# Substitutions in a nanobody modelled against a Mor domain protein

The starting design was a 125-residue nanobody (VHH) directed at a Mor transcription activator domain-containing protein from Hymenobacter. Nothing was measured: all structures and effects on binding were computed.

Target sequence: MKVIDILNQLDEKGQLVALYRSGCINVRTYAYRDVYLRWQTLRASMRYYEDNAGAVRQVAAEMEISVPSVYRAIAGMEKTTEA

Starting design: QVQLVESGGGSVQAGGSLRLSCAASGYTLSDYALGWFRQAPGKEREGVAALYPRAGGPYYADSVKGRFTVSLDNAKNTVYLQMNSLKPEDTALYYCAADDLNFRYSPGDDDYDYWGQGTQVTVSA

Computed backbone of the complex, before any changes:
């Protein structure tokens, strides 16, 4: 199961924000999920569906983070982990 | 444990080419973020090129785009940096680095888990 799938399941149960507020999930993991979801939305659009580098640059600009940070967020959220 | 060993550095005249290698032992590199960094005397270390698994890279710093190429040979568990059209300003100590993408620490662009010892590249005018 991918990291993003686990985090999305927790969010659907209303548990993700609670775990973040309690300190069980660090700010990096919580924030990088938002980066990933925005990237995913852009890649589904007609403007960016064939332009990954453009989508990454757009997310970086919108969220005021570096392009490498966007790539790291995507790579980390797509990582497969065992339950 | 991941251990990284760089090689391929040396001296070359401007316009020349070099190929840096970074061999890993321990774990398979294809699951890691893989970066090449450089540091010139008196300057901060900067990211040059990187491969991000599953994220649709590679990434290149603007100063090297079109001249440098990063690649991974899975069979040899070795990441390469092909450097073409070298300029004197490319002179630096070059490091390879690997990060397992666990988000455990503050993520400067150079906040990688494992680092090699560095290999010197010197480009003469």
């Amino acid at each position: 199961m991918k990291v993003i799938d686990i985090l999305n399941q927790l969010d659907e149960k209303g548990q993700l924000v609670a775990l973040y507020r309690s300190g069980c999930i660090n700010v990096r993991t919580y924030a990088y999920r938002d980066v990933y979801l925005r990237w995913q939305t852009l890649r589904a659009s007609m403007r960016y569906y064939e332009d990954n580098a453009g989508a990454v640059r757009q997310v970086a600009a919108e969220m005021e983070i570096s392009v490498p940070s966007v790539y790291r967020a995507i790579a980390g959220m797509e990582k497969t982990t065992e339950a | 444990q991941v251990q990284l060993v760089e090689s391929g550095g040396g001296s070359v005249q401007a316009g020349g080419s070099l190929r840096l290698s970074c061999a890993a032992s321990g774990y398979t590199l294809s699951d890691y973020a893989l970066g090449w960094f450089r540091q010139a005397p008196g300057k901060e270390r900067e990211g040059v090129a990187a491969l991000y698994p599953r994220a649709g890279g590679p990434y290149y710093a603007d100063s090297v785009k079109g001249r440098f190429t990063v690649s991974l040979d899975n069979a040899k568990n070795t990441v390469y940096l092909q450097m073409n059209s070298l300029k004197p300003e490319d002179t630096a100590l070059y490091y390879c680095a690997a990060d397992d993408l666990n988000f455990r620490y503050s993520p400067g662009d150079d906040d990688y888990d494992y680092w090699g010892q560095g290999t010197q590249v010197t480009v003469s005018a």

Numbering is sequential along each chain and follows no antibody scheme. The binder sat on a mostly helical surface through two loops. In CDR2, Y52 and Y59 packed around target P68 and Y71, while P53, R54 and A55 gathered near target A75. In CDR3, D99 formed a salt bridge with target R72, L101 packed on target R72 and A75, and F103 lay against target Y32, G76 and M77.

Each step was made on the best design so far, termed the parent sequence.

## 1. Position 52

Y to L at position 52: predicted binding deteriorated sharply versus the parent sequence. This CDR2 tyrosine had packed against target P68, Y71 and R72, and the variant could not be placed reliably. Leucine is hydrophobic but probably could not replace the broad, flat ring.

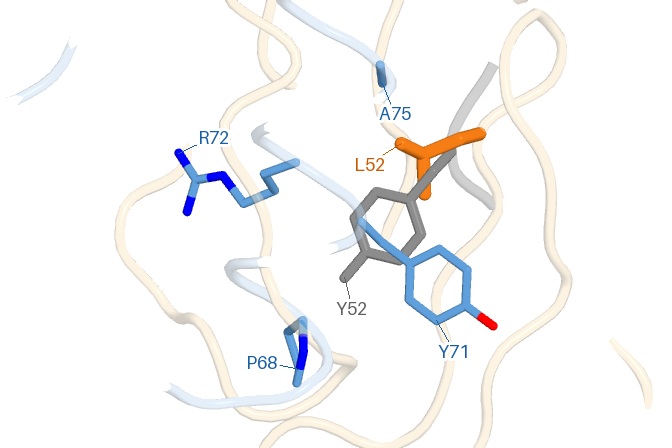
Y to L at position 52 on the parent's pose, near target P68, Y71, R72 and A75, with the old side chain gray, the new one orange and target residues blue. The close-ups each come from a single predicted structure, whose polar contacts are dashed; the description keeps to bonds found in a majority of the models.

## 2. Position 52

Y to Q at position 52 rendered the binder far less potent in the model. No dependable binding mode emerged. Glutamine offers hydrogen bonds but no ring, so polarity was apparently no replacement for aromatic packing.

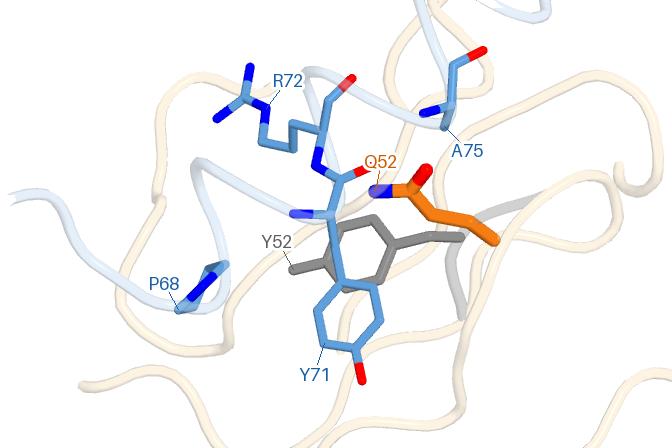
Y to Q at position 52 on the parent's pose, near target P68, Y71, R72 and A75.

## 3. Positions 52 and 53

For this binder, Y to K at position 52 with P to Y at position 53 greatly hindered predicted binding. The complex was again uncertain. Lysine would put positive charge near target R72, and losing the proline that rested on target A75 could loosen CDR2, although the effects were not separated.

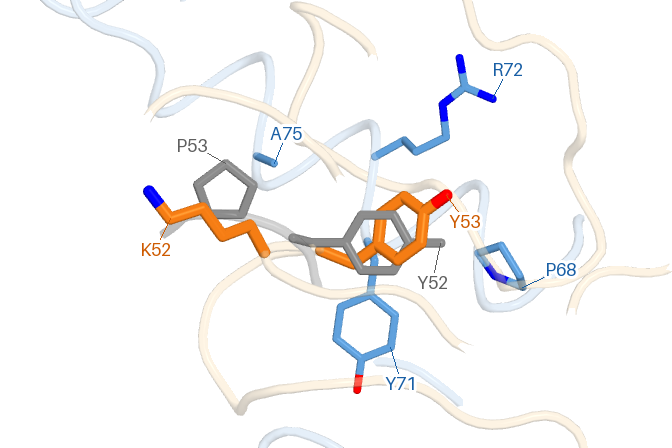
Y to K at position 52 and P to Y at position 53 on the parent's pose, near target P68, Y71, R72 and A75.

## 4. Position 58

P to A at position 58 pushed predicted binding upward. Both residues only grazed target Y71, but the surrounding CDR2 shifted. Binder A55 gained packing on target Y71, and binder R54 traded its hydrogen bond to the target A75 backbone for packing there. Binder Y52 and Y59 lost packing on target R72 and Y71, respectively. Removing the rigid proline may have let the loop settle. This variant became the parent sequence.

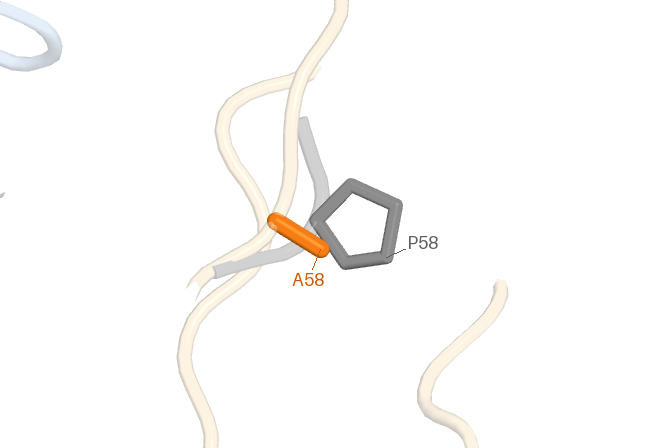
P to A at position 58, with no target residue close enough to be drawn.

## 5. Position 104

R to G at position 104: predicted binding held steady versus the parent sequence. This CDR3 position only brushed target N26 with either residue, suggesting that the arginine contributed little. Binder D100 gained a salt bridge to target K79 and binder F103 reached target A73, without net benefit. The substitution was not kept.

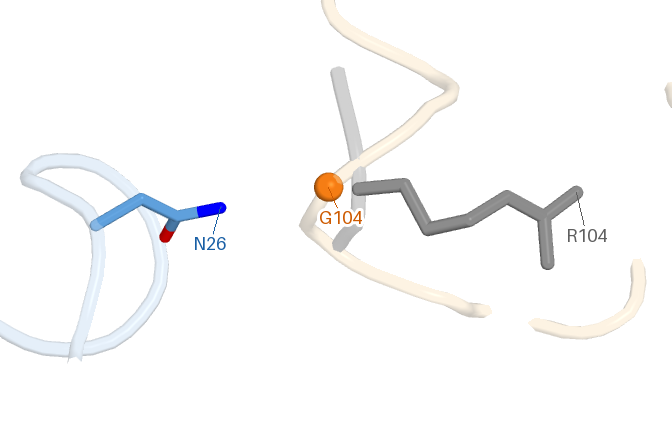
R to G at position 104, near target N26.

## 6. Position 101

L to N at position 101 rendered the binder less potent in the model. Leucine had packed on target R72, A75 and G76, whereas the polar asparagine scarcely reached them. New contacts from binder R54 to the target A75 backbone and from binder D99 to target R72 apparently did not compensate.

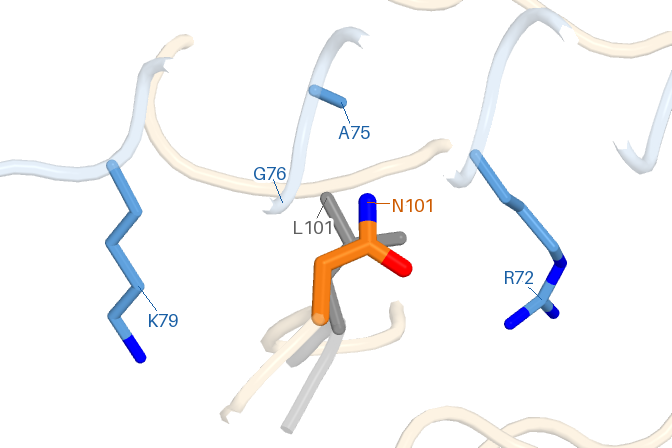
L to N at position 101, near target R72, A75, G76 and K79.

## 7. Positions 34, 101 and 106

For this binder, L to M at position 34, L to A at position 101 and S to Q at position 106 together greatly hindered predicted binding. Position 34, in CDR1, made no stable contact either way. A101 kept only a faint touch on target R72, Q106 lost the serine's packing on target R28, and binder A55 left target A75. The thinner packing plausibly explained the loss.

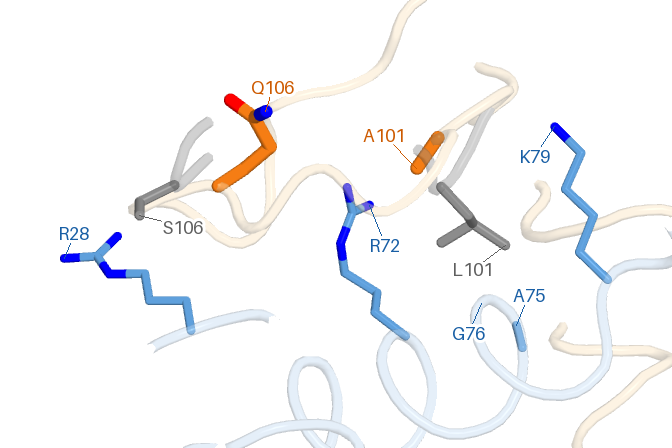
L to A at position 101 and S to Q at position 106, near target R28, R72, A75, G76 and K79.

## 8. Positions 104 and 105

R to L at position 104 with Y to S at position 105 moved predicted binding in neither direction. L104 packed on target N26, while S105 gave up the tyrosine's marginal contact with target R28. Binder Y52 regained target R72, and the binder P107 backbone bonded to target R28. Both substituted positions appeared peripheral, and the parent sequence was retained.

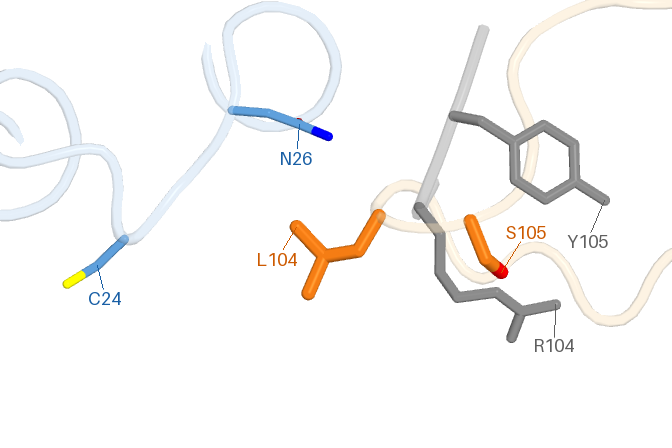
R to L at position 104 and Y to S at position 105, near target C24 and N26.

## 9. Positions 107 and 108

P to W at position 107 with G to Y at position 108: predicted binding deteriorated sharply versus the parent sequence. Both original residues had lain lightly against target R72, with P107 also near target R28. The variant had no reliable placement. Proline and glycine often shape turns, and two large rings may have distorted this part of CDR3.

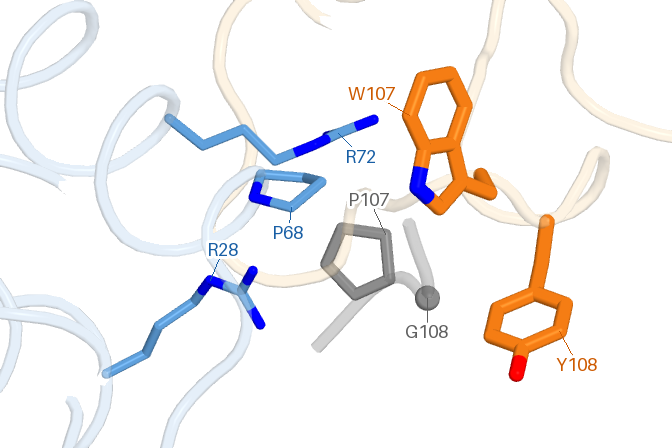
P to W at position 107 and G to Y at position 108 on the parent's pose, near target R28, P68 and R72.

## 10. Positions 33, 54 and 101

A to V at position 33, R to A at position 54 and L to N at position 101 together rendered the binder more potent in the model. The larger V33 brought CDR1 into contact with target R72. N101 packed on that arginine and hydrogen-bonded to both its side chain and backbone. A54 kept the contact with target A75 but not E78, and binder A55 left target A75.

The same asparagine had been unfavorable alone in step 6, so one or both companions probably helped position it or outweighed its cost. All three were carried forward.

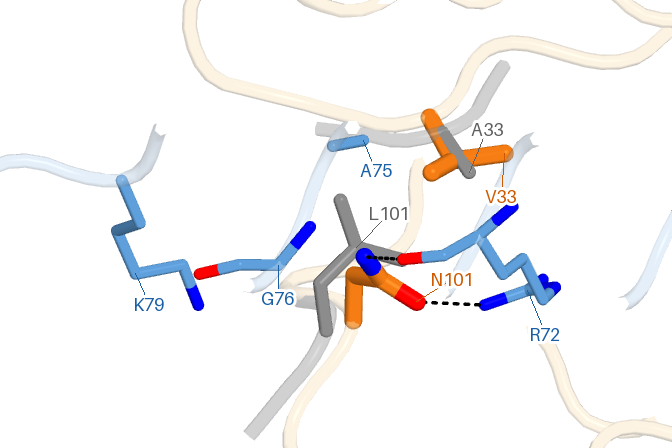
L to N at position 101 and A to V at position 33, near target R72, A75, G76 and K79.

## 11. Positions 99, 103 and 105

For this binder, D to N at position 99, F to W at position 103 and Y to R at position 105 greatly hindered predicted binding. No trustworthy complex was obtained. N99 lacked the charge for the salt bridge to target R72, and tryptophan may have overfilled the phenylalanine's site among target R28, T29, Y32, G76 and M77. R105 also added positive charge near target R28. None was isolated as the cause.

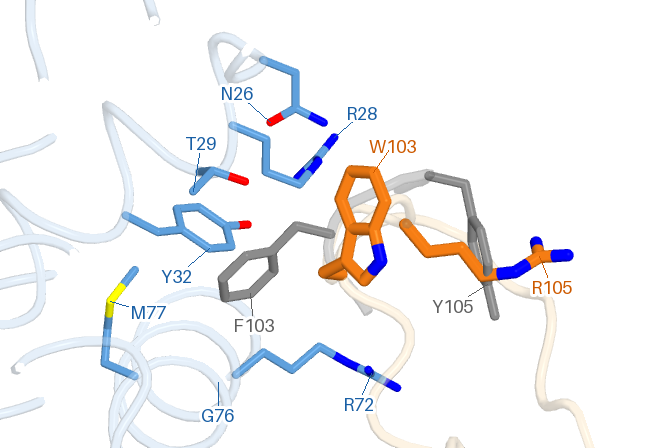
F to W at position 103 and Y to R at position 105 on the parent's pose, near target N26, R28, T29, Y32, R72, G76 and M77.

## 12. Positions 59, 103 and 106

Y to L at position 59, F to Y at position 103 and S to T at position 106 pushed predicted binding steeply downward. L59 still packed on target V67 and P68, adding Y71, and T106 hydrogen-bonded to target R28. Y103, however, lost all the phenylalanine's packing and its backbone bond to target N26, while binder G56 lost its bond to target N52. A hydroxyl may fit poorly in the ring's site, though it was not tested alone.

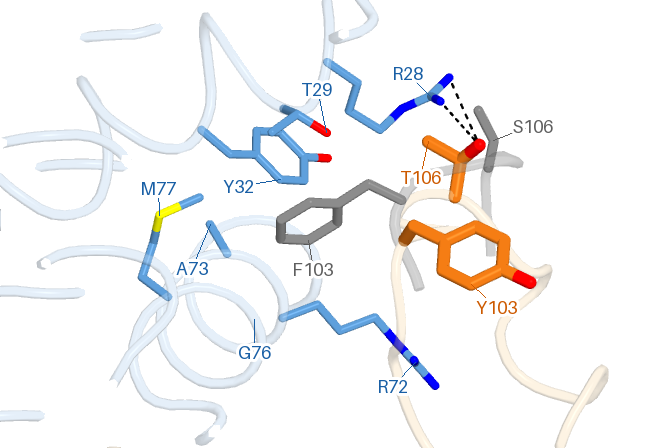
F to Y at position 103 and S to T at position 106, near target R28, T29, Y32, R72, A73, G76 and M77.

## 13. Position 52

Y to F at position 52: predicted binding deteriorated versus the parent sequence. Phenylalanine preserved the packing on target P68, Y71 and R72, and binder A55 regained target A75, so the contacts did not explain the decline. Together with steps 1 and 2, this suggested that the ring mattered most and the hydroxyl also contributed.

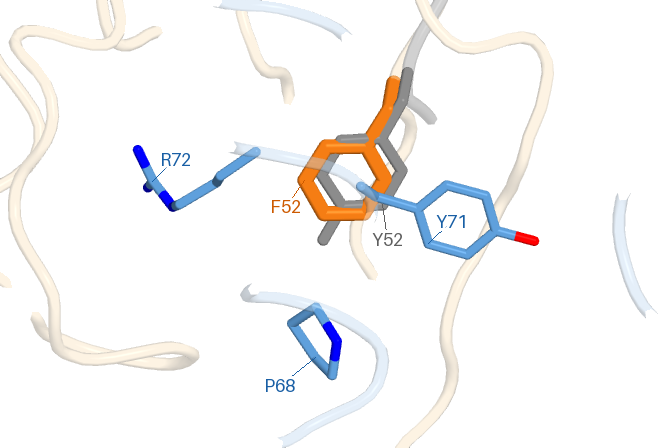
Y to F at position 52, near target P68, Y71 and R72.

## 14. Position 102

N to L at position 102 rendered the binder far less potent in the model. Asparagine had only skimmed target K79, whereas leucine packed on target A75, G76 and K79. Binder D100 lost its backbone bond to target K79, and binder N101 exchanged its two hydrogen bonds to target R72 for one from its own backbone. The added packing seemingly disturbed more valuable polar contacts.

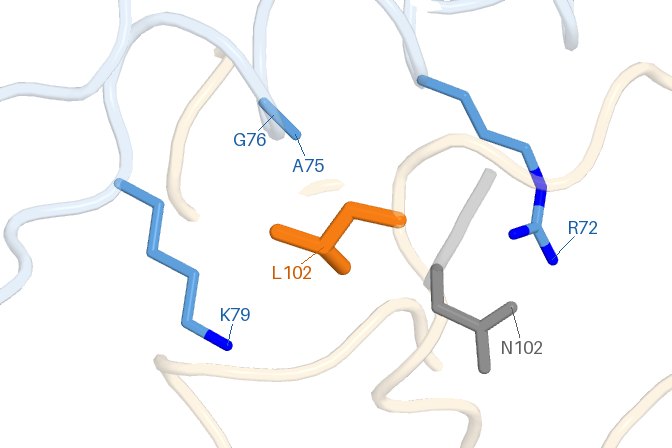
N to L at position 102, with the old binder laid onto the new pose, near target R72, A75, G76 and K79.

## 15. Positions 56, 101 and 106

For this binder, G to N at position 56, N to Y at position 101 and S to W at position 106 greatly hindered predicted binding. Binder N56 kept the backbone bond to target N52, and Y101 kept the hydrogen bonds to target R72. W106 spread over target R28, Y32, G76 and M77, while binder F103 lost target R28 and T29. The tryptophan may have competed for the phenylalanine's site, but the contacts did not clearly account for so large a drop.

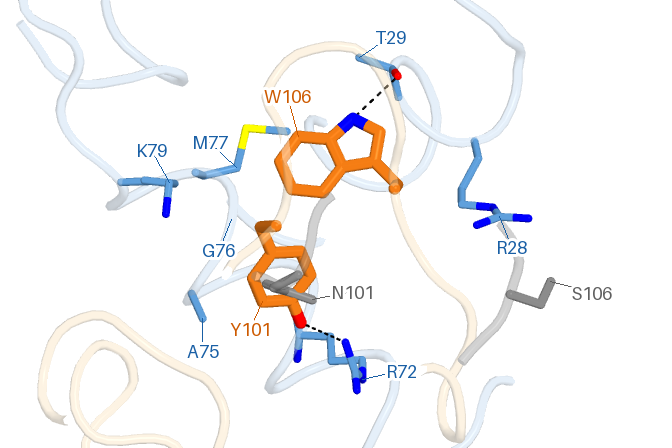
N to Y at position 101 and S to W at position 106, near target R28, T29, R72, A75, G76, M77 and K79.

## 16. Positions 55 and 105

A to W at position 55 with Y to P at position 105 pushed predicted binding steeply downward. Binder A55 had fitted against target Y71 and I74, its backbone bonded to target N52, and Y105 had only grazed target R28. The variant could not be positioned with confidence. Tryptophan may have been too large for the alanine's niche, or proline may have bent CDR3.

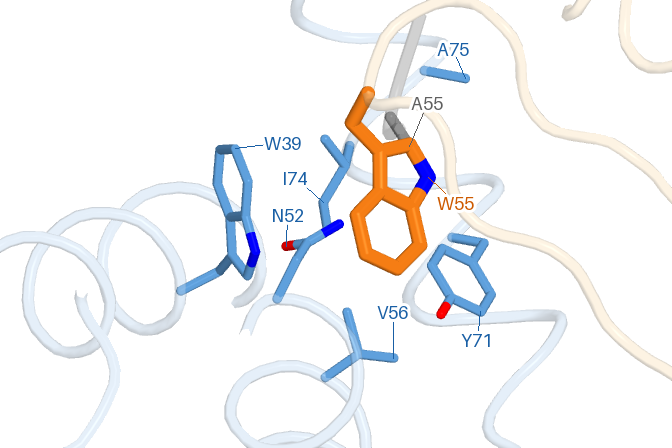
A to W at position 55 on the parent's pose, near target W39, N52, V56, Y71, I74 and A75.

## 17. Positions 106 and 113

S to Y at position 106 with D to Q at position 113: predicted binding improved over the parent sequence. Serine had made little contact with target R28, whereas tyrosine packed along target N26, V27 and R28. Binder F103 gained target R72 and A73, and the binder P107 backbone bonded to target R28. Unlike the tryptophan in step 15, this ring seemed to complement F103. Position 113 stayed off the interface, although a charge effect could not be excluded. Both substitutions were kept.

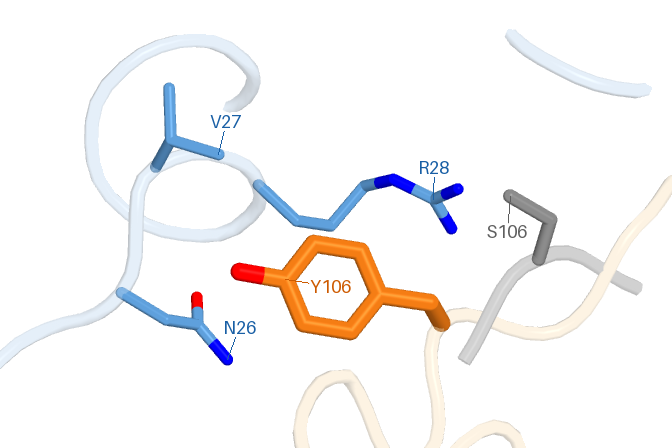
S to Y at position 106, near target N26, V27 and R28.

## The resulting design

The best design combined the substitutions of steps 4, 10 and 17. It was predicted to bind far better than the starting design, with a confidently modelled interface.

Final sequence: QVQLVESGGGSVQAGGSLRLSCAASGYTLSDYVLGWFRQAPGKEREGVAALYPAAGGAYYADSVKGRFTVSLDNAKNTVYLQMNSLKPEDTALYYCAADDNNFRYYPGDDDYQYWGQGTQVTVSA

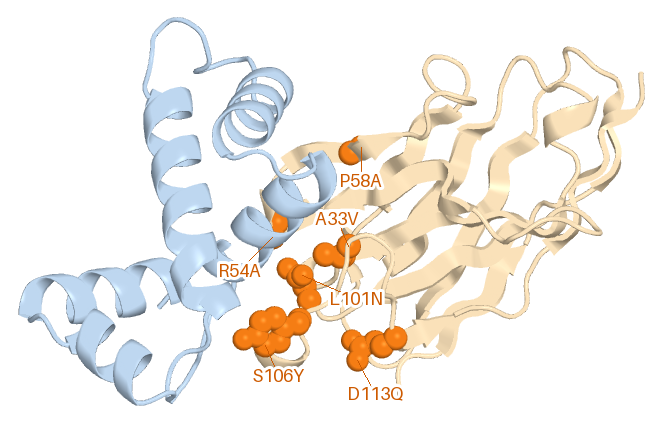
The whole final complex, with the target pale blue, the binder pale orange and side chains that differ from the start as orange spheres.

## What the predictions favored

The modelled interface centered on target R72. The best design met it with an acid at binder position 99, a small hydrophobic residue at 33, a hydrogen-bonding asparagine at 101 and backbone bonds from 108, 109 and 111. The asparagine was favored only alongside V33 and A54.

Aromatic residues covered the neighboring surfaces: binder Y52 on target P68 and Y71, binder F103 between target Y32 and G76, and binder Y106 along target N26 to R28. In CDR2, alanine was favored over proline at 58, and the small A55 and G56 supplied backbone bonds to target N52. Binder position 104 tolerated very different side chains.

The predictions argued against replacing binder Y52 or placing leucine at 102. Less directly, since these came in combinations, they disfavored enlarging positions 55, 103, 107 or 108, tryptophan at 106 and removing the charge at 99. Added packing was of little value when it displaced F103 or the hydrogen bonds to target R72.